Interface mutations in a minibinder against a Caballeronia DUF1488 protein

The target is a DUF1488 domain-containing protein from Caballeronia.

Target sequence: MNATNSVEPTIVGGGLAVAFELVAAGRVVKCTVSRESLQHYFWLQPDADDARVLKIFNDGRQRIVAVAERKARRLAATSIHLEAVDFQR

Starting binder sequence: SKDARRFTRRANQLMNLMASLIENGEVNEKTIEKVKRKYARLKKLFEKVMEEEKDEAIKKAVFELRKEVFKAYFDFIDVFEEIEAAAAQ

Predicted starting complex, target first:
């Protein structure tokens, strides 16, 4: 398995989040990113359908994974949830 | 449409500004705030185009251009974060 996530992202939480995986330190970290984060930082329209949500996620994947890796290391966790506050700079 | 052409022009202008600031070593707290404001305004224009534009080919072109804006913006943010990390040393 390469360092990038090879598992396809999925819509979860009744449409309120996108689930994905990343590999950190040889371990799989199970991640979600809120729909709200995608709206605020990746310009997702509030009424976007699932295909649009996944397209936006994939277009922003590099940044989302970077943020997820940072949070996972900070918390020493194998399961994390990204909220809009995690993307603030 | 007029708004779609404005979005394209403003997106290119912002990407050029960010590239110029990086090239000239002008990434700092003052310029990051200017870039963030322009990014937020561009997001609002994007939302207007996606909501109001009726030509699907035009909407698709605008939607695809946002990907280039995302990459340029997050590359710019990464440069700022590196400078701040170095300054904290």
């Amino acid at each position: 398995m390469n360092a990038t996530n090879s598992v396809e992202p999925t819509i979860v939480g009744g449409g309120l989040a996108v689930a994905f995986e990343l590999v950190a330190a040889g371990r799989v970290v199970k991640c979600t990113v809120s729909r709200e984060s995608l709206q605020h930082y990746f310009w997702l329209q509030p009424d976007a359908d699932d295909a649009r949500v996944l397209k936006i996620f994939n277009d922003g994947r590099q940044r989302i994974v970077a943020v997820a890796e940072r949070k996972a290391r900070r918390l020493a966790a194998t399961s994390i949830h990204l909220e809009a506050v995690d993307f603030q700079r | 449409s007029k708004d779609a052409r404005r979005f394209t022009r403003r997106a290119n202008q912002l990407m050029n500004l960010m590239a110029s600031l990086i090239e000239n070593g002008e990434v700092n707290e003052k310029t990051i705030e200017k870039v963030k404001r322009k990014y937020a305004r561009l997001k609002k224009l994007f939302e207007k185009v996606m909501e109001e534009e009726k030509d699907e080919a035009i909407k698709k072109a605008v939607f695809e251009l946002r990907k280039e804006v995302f990459k340029a913006y997050f590359d710019f943010i990464d440069v700022f974060e590196e400078i701040e990390a170095a300054a904290a040393q």

All structures and binding effects described here come from computed models of the complex, and none is measured.

1. As long as E47->S and F63->N are included, the binder is predicted to underperform its parent, the starting design. Binder E47, on helix 2, has no stable target partner, whereas F63, on helix 3, rests against target R52, K55 and I56. The mutant cannot be placed reliably on the target. A small amide probably covers this patch less well than a phenyl ring, though the two mutations are not separated.

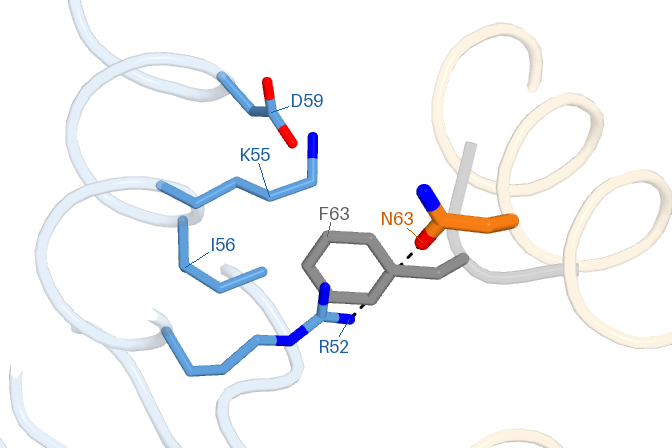
F63->N beside target R52, K55, I56 and D59, with the old side chain in gray, the new one in orange and target residues in blue. The close-ups each come from a single predicted structure, whose polar contacts are dashed; only those that persist from model to model count as bonds in the text.

2. With R66->F and D78->E, the modelled binder holds the target far less firmly. On helix 3 of the parent, R66 lies against target W43 and forms a salt bridge with target D59, while D78 pairs with target R63. No dependable binding pose emerges. Glutamate keeps the charge at position 78, so the lost arginine is the likelier cause.

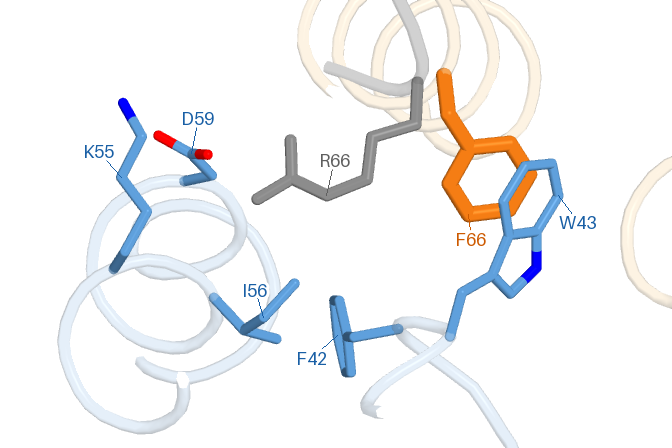
R66->F, overlaid on the parent's pose, near target F42, W43 and D59.

3. If the binder takes on R66->A alone, its predicted engagement with the target is impaired. Alanine has neither the charge to pair with target D59 nor arginine's reach along target W43, and the mutant's placement is uncertain. This single change shows that R66 matters to the modelled interface in its own right.

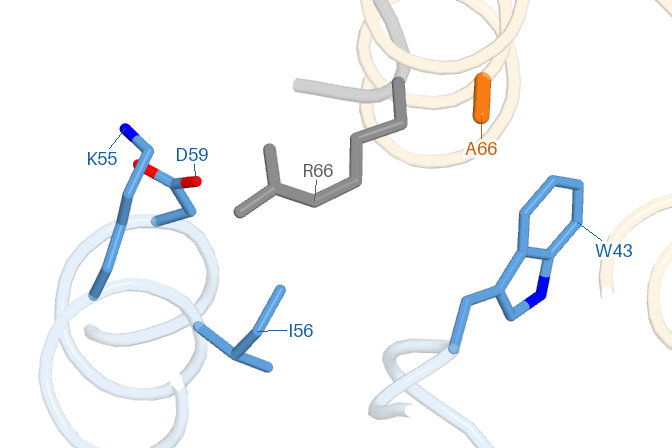
R66->A with target W43, K55, I56 and D59.

4. As long as K36->E is included, the binder is expected to outbind the parent. The helix 2 lysine hydrogen-bonds to the backbone of target R89, but puts a positive charge beside that arginine. Glutamate keeps the packing and forms a salt bridge, which plausibly explains the gain. Binder E29 also pairs with target R89, and binder I32 comes into contact with it as E81 stops packing there. This mutant becomes the parent.

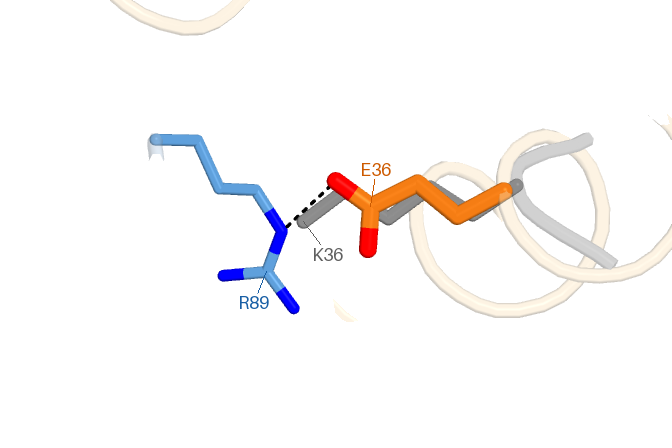
K36->E beside target R89.

5. With F46->Y and F70->L, the binder is predicted to hold the target more firmly. Both positions keep their partners: binder Y46 touches target W43, and binder L70 touches target F42 and W43. The salt bridge from binder E29 to target R89 disappears. These contacts do not explain the gain, and neither mutation can be credited alone. Both are carried forward.

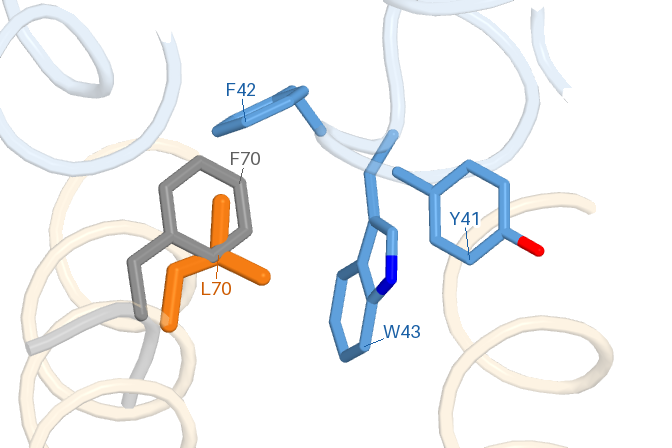
F70->L with target Y41, F42 and W43.

6. If the binder takes on E36->W and K43->S, its predicted engagement is severely impaired. Tryptophan removes the charge that pairs with target R89, and serine is much shorter than the lysine that lies along target H40 and W43. The model finds no convincing pose, perhaps because helix 2 loses its grip at both sites at once.

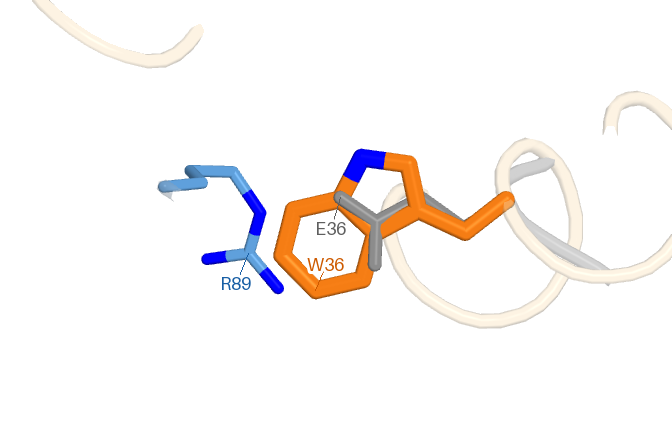
E36->W, overlaid on the parent's pose, beside target R89.

7. As long as Y39->F and K43->T are included, the binder is expected to fall far below the parent. Binder Y39 hydrogen-bonds to target W43 and the backbone of target Y41, and phenylalanine lacks the necessary hydroxyl. Short, branched threonine is unlikely to match the lysine's reach to target H40 and W43. The mutant has no trustworthy pose, and each mutation's share of the loss is unknown.

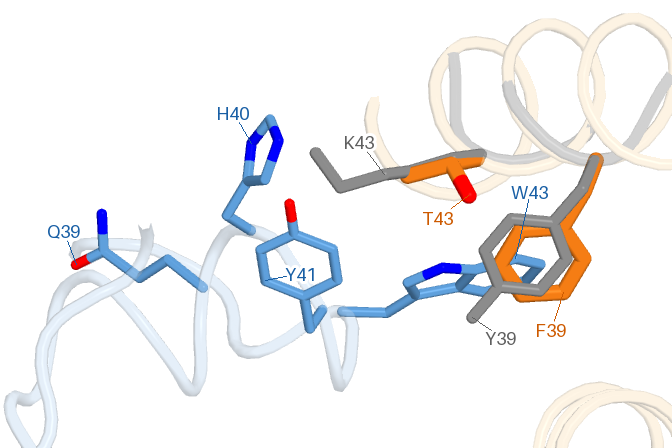
K43->T and Y39->F, overlaid on the parent's pose, with target Q39, H40, Y41 and W43.

8. With Y39->L and K67->A, the modelled binder holds the target far more firmly. Leucine gives up the tyrosine's hydrogen bonds but stays against target W43. Alanine still touches target D59, losing the salt bridge there but also removing a positive charge close to target K55. Binder K43 trades its packing against target H40 for a hydrogen bond to that residue's backbone, binder R66 bonds to the backbone of target F42, and binder E29 again pairs with target R89. Binder V69 and F80 lose contact with target W43 and R89, respectively. The smaller side chains may let their neighbours seat better, although their effects are not isolated. Both mutations enter the parent.

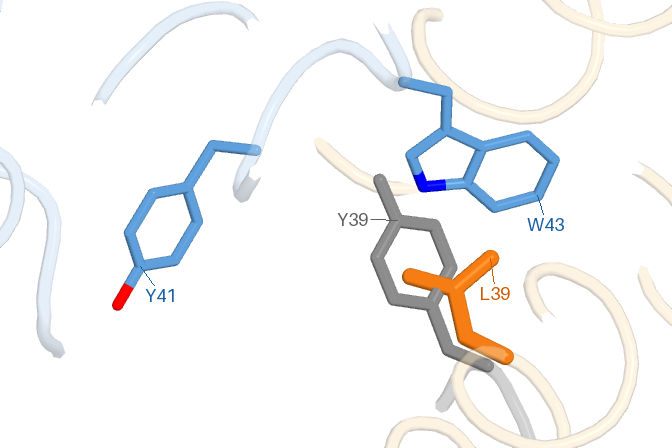
Y39->L with target Y41 and W43.

9. If the binder takes on K43->I and L70->M, its computed engagement drops sharply. Isoleucine still touches target W43, but its side chain cannot hydrogen-bond to target H40. Methionine retains the leucine's partners and extends to target D59. Although binder V69 regains target W43, binder A67 leaves target D59 and binder R66 loses its bond to target F42. Added packing seems a poor substitute for the bonds to the target backbone.

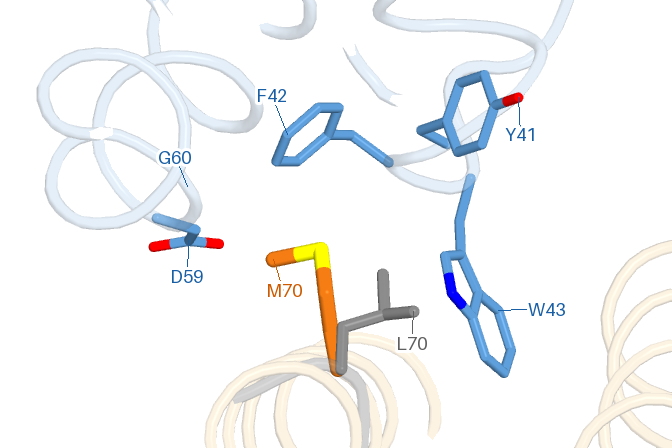
L70->M with target F42, W43 and D59.

10. As long as L70->I is the only change, the binder is predicted to track the parent closely. Isoleucine meets target F42 and W43 as leucine does, suggesting that either branching pattern fits at this size. Binder F74 gains contact with target Y41, while binder I77 loses target R89. The parent keeps leucine.

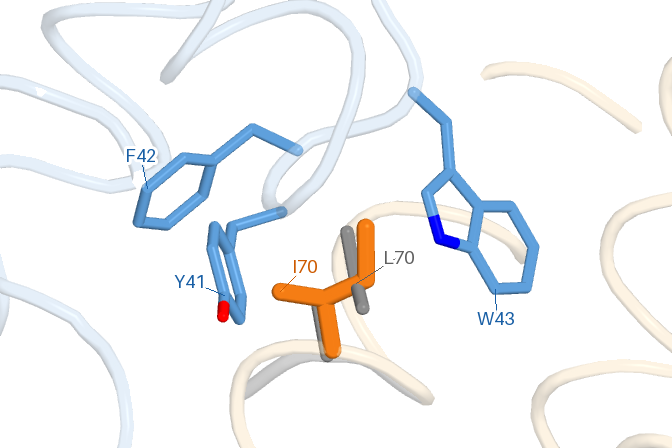
L70->I with target Y41, F42 and W43.

11. With M50->Q and D78->N, the modelled binder holds the target about as firmly. Binder M50 rests against target Q45, whereas glutamine only grazes target Q45 and R52. Neutral asparagine gives up the salt bridge to target R63 and finds no lasting replacement. Neither original contact appears essential, and the parent is unchanged.

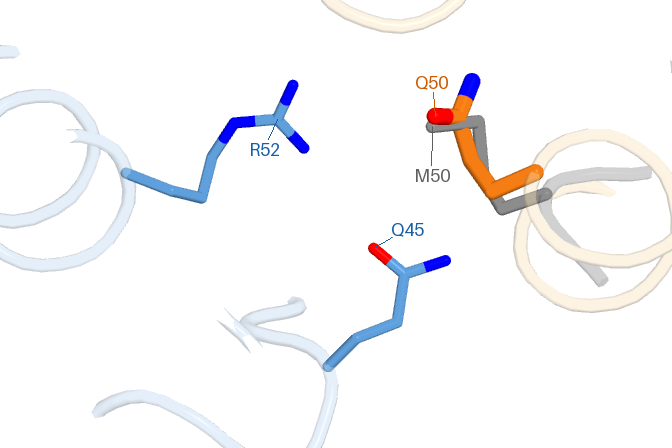
M50->Q with target Q45 and R52.

12. If the binder takes on E81->D, its engagement is expected to be preserved. Binder E81, late in helix 3, forms salt bridges with target R63 and R70, while the shorter aspartate makes no consistent contact. These ion pairs seem to add little, possibly because water competes for the charges. The mutation is not carried forward.

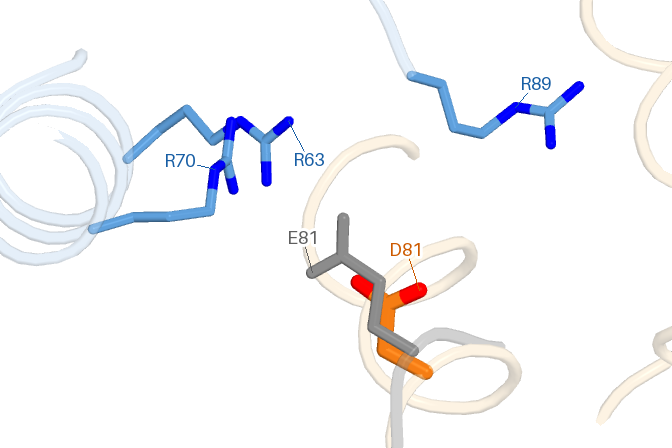
E81->D with target R63, R70 and R89.

13. As long as E81->Y is included, the binder is predicted to underperform the parent. Tyrosine abandons the same salt bridges and leans against target R89, while binder K43 gains a hydrogen bond to the backbone of target Q39. Since aspartate loses those bridges without penalty, the cost more likely comes from the bulky ring or the missing negative charge near the target's arginines.

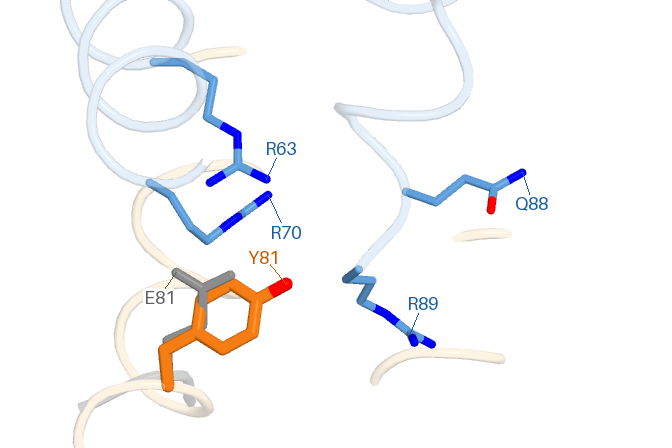
E81->Y with target R63, R70, Q88 and R89.

14. With L70->Y, the binder is predicted to hold the target far less firmly. Tyrosine contacts target Y41 and W43, hydrogen-bonding to the backbone of the former and also to the latter, but leaves target F42. Binder E64 pairs with target K55 while approaching the like-charged target D59. Binder K43 and R66 both lose their bonds to the target backbone, suggesting that the large ring fits at its neighbours' expense.

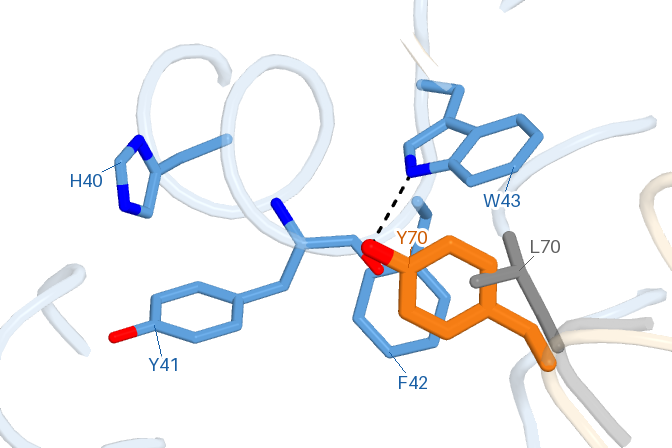
L70->Y with target H40, Y41, F42 and W43.

15. If the binder takes on E29->D, its predicted engagement is essentially unchanged. The shorter acid loses the salt bridge to target R89 and has no regular partner. Binder E36 also pairs with that arginine in the parent, which may make the E29 bridge dispensable. The parent keeps glutamate.

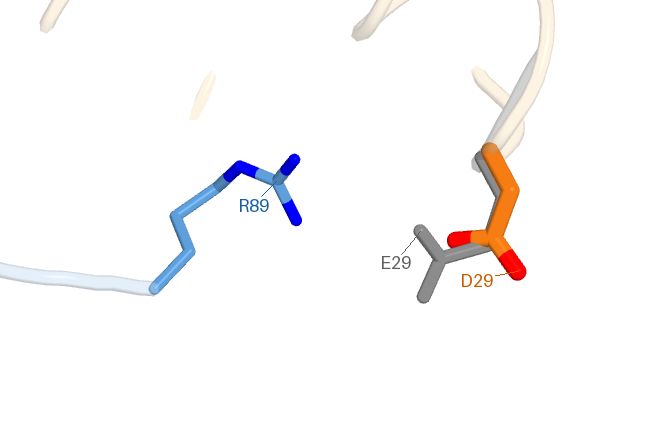
E29->D and target R89.

16. As long as K43->W and R66->I are included, the binder is expected to perform far worse than the parent. Both original side chains lie against target W43 and hydrogen-bond to the nearby target backbone, and R66 also pairs with target D59. Neither a bulky indole nor a short hydrocarbon is likely to reproduce this, and the binding pose is unresolved.

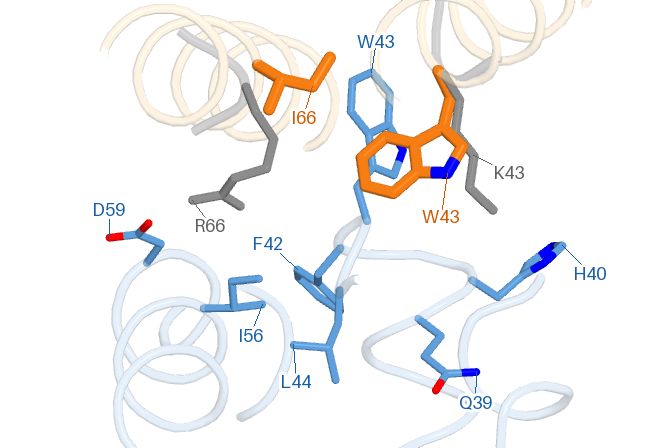
Binder K43->W and R66->I, overlaid on the parent's pose, with target H40, F42, W43 and D59.

17. With E29->W and K43->F, the modelled binder holds the target much less firmly. The mutations remove the groups that pair with target R89 and bond to the backbone of target H40, and no reliable complex results. The tolerance of E29->D points toward position 43 as the cause, but a bulky tryptophan at position 29 could carry its own cost.

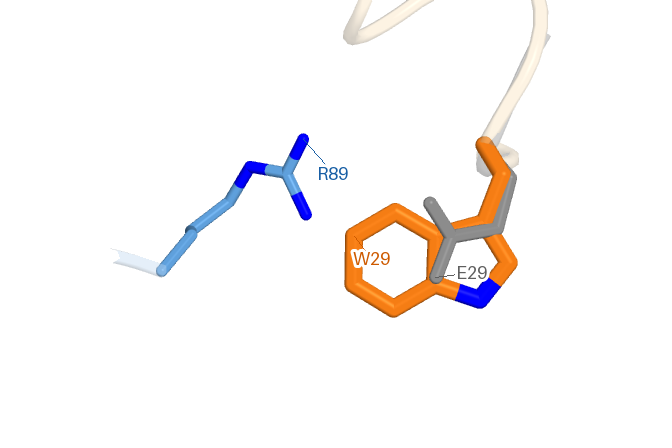
E29->W, overlaid on the parent's pose, beside target R89.

18. If the binder takes on L39->F and F63->H, its predicted engagement is greatly impaired. Phenylalanine at position 39 still meets target W43, while histidine keeps target R52 and K55 but loses the hydrophobic I56. Binder F80 gains target R89, but binder K43 loses its bond to target H40 and binder A67 leaves target D59. Crowding at position 39, poorer hydrophobic cover at position 63, or both may be responsible.

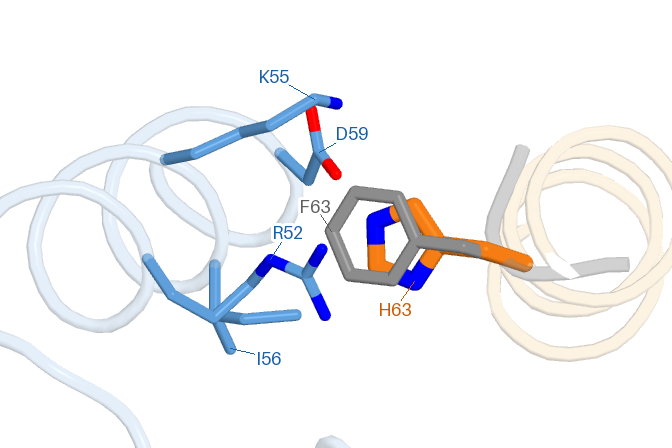
F63->H with target R52, K55, I56 and D59.

The best design overall is mutant 8, which carries K36->E, Y39->L, F46->Y, K67->A and F70->L and is predicted to bind far better than the starting design.

Final binder sequence: SKDARRFTRRANQLMNLMASLIENGEVNEKTIEKVERKLARLKKLYEKVMEEEKDEAIKKAVFELRAEVLKAYFDFIDVFEEIEAAAAQ

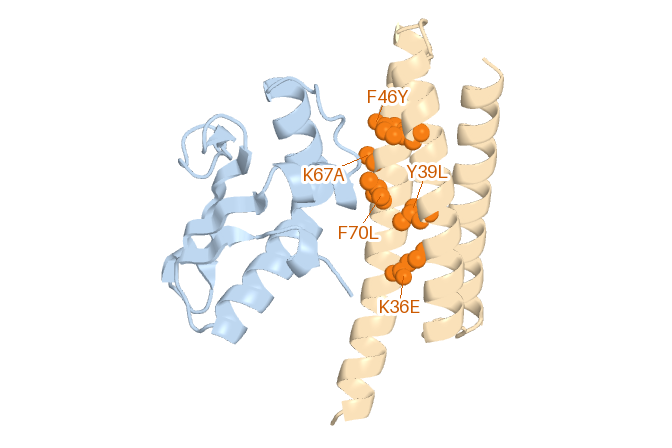
The final complex, with the target in pale blue, the binder in pale orange and side chains that differ from the start as orange spheres.

The predictions favor a binder that surrounds the target's loop residue W43, here with F7, L39, L42, K43, Y46, R66 and L70. Binder positions 43 and 66 call for long, positive side chains that both pack against this tryptophan and hydrogen-bond to the target backbone, with R66 also pairing with target D59. Every mutant that replaces either fares worse, although only R66 is changed alone. Binder position 70 suits leucine or isoleucine. L39 with A67, and Y46 with L70, are favored as pairs.

Beyond this core, the models favor phenylalanine at binder position 63, covering target R52, K55 and I56, though that evidence comes from double mutants. They also favor an acid at binder position 36, facing target R89, and either acid at position 81. The contacts of binder E29, M50 and D78 appear more forgiving. The changes to avoid are tyrosine at binder position 70 or 81, lysine at position 36, and substitutions that add contacts at the price of the hydrogen bonds from binder K43 and R66 to the target backbone.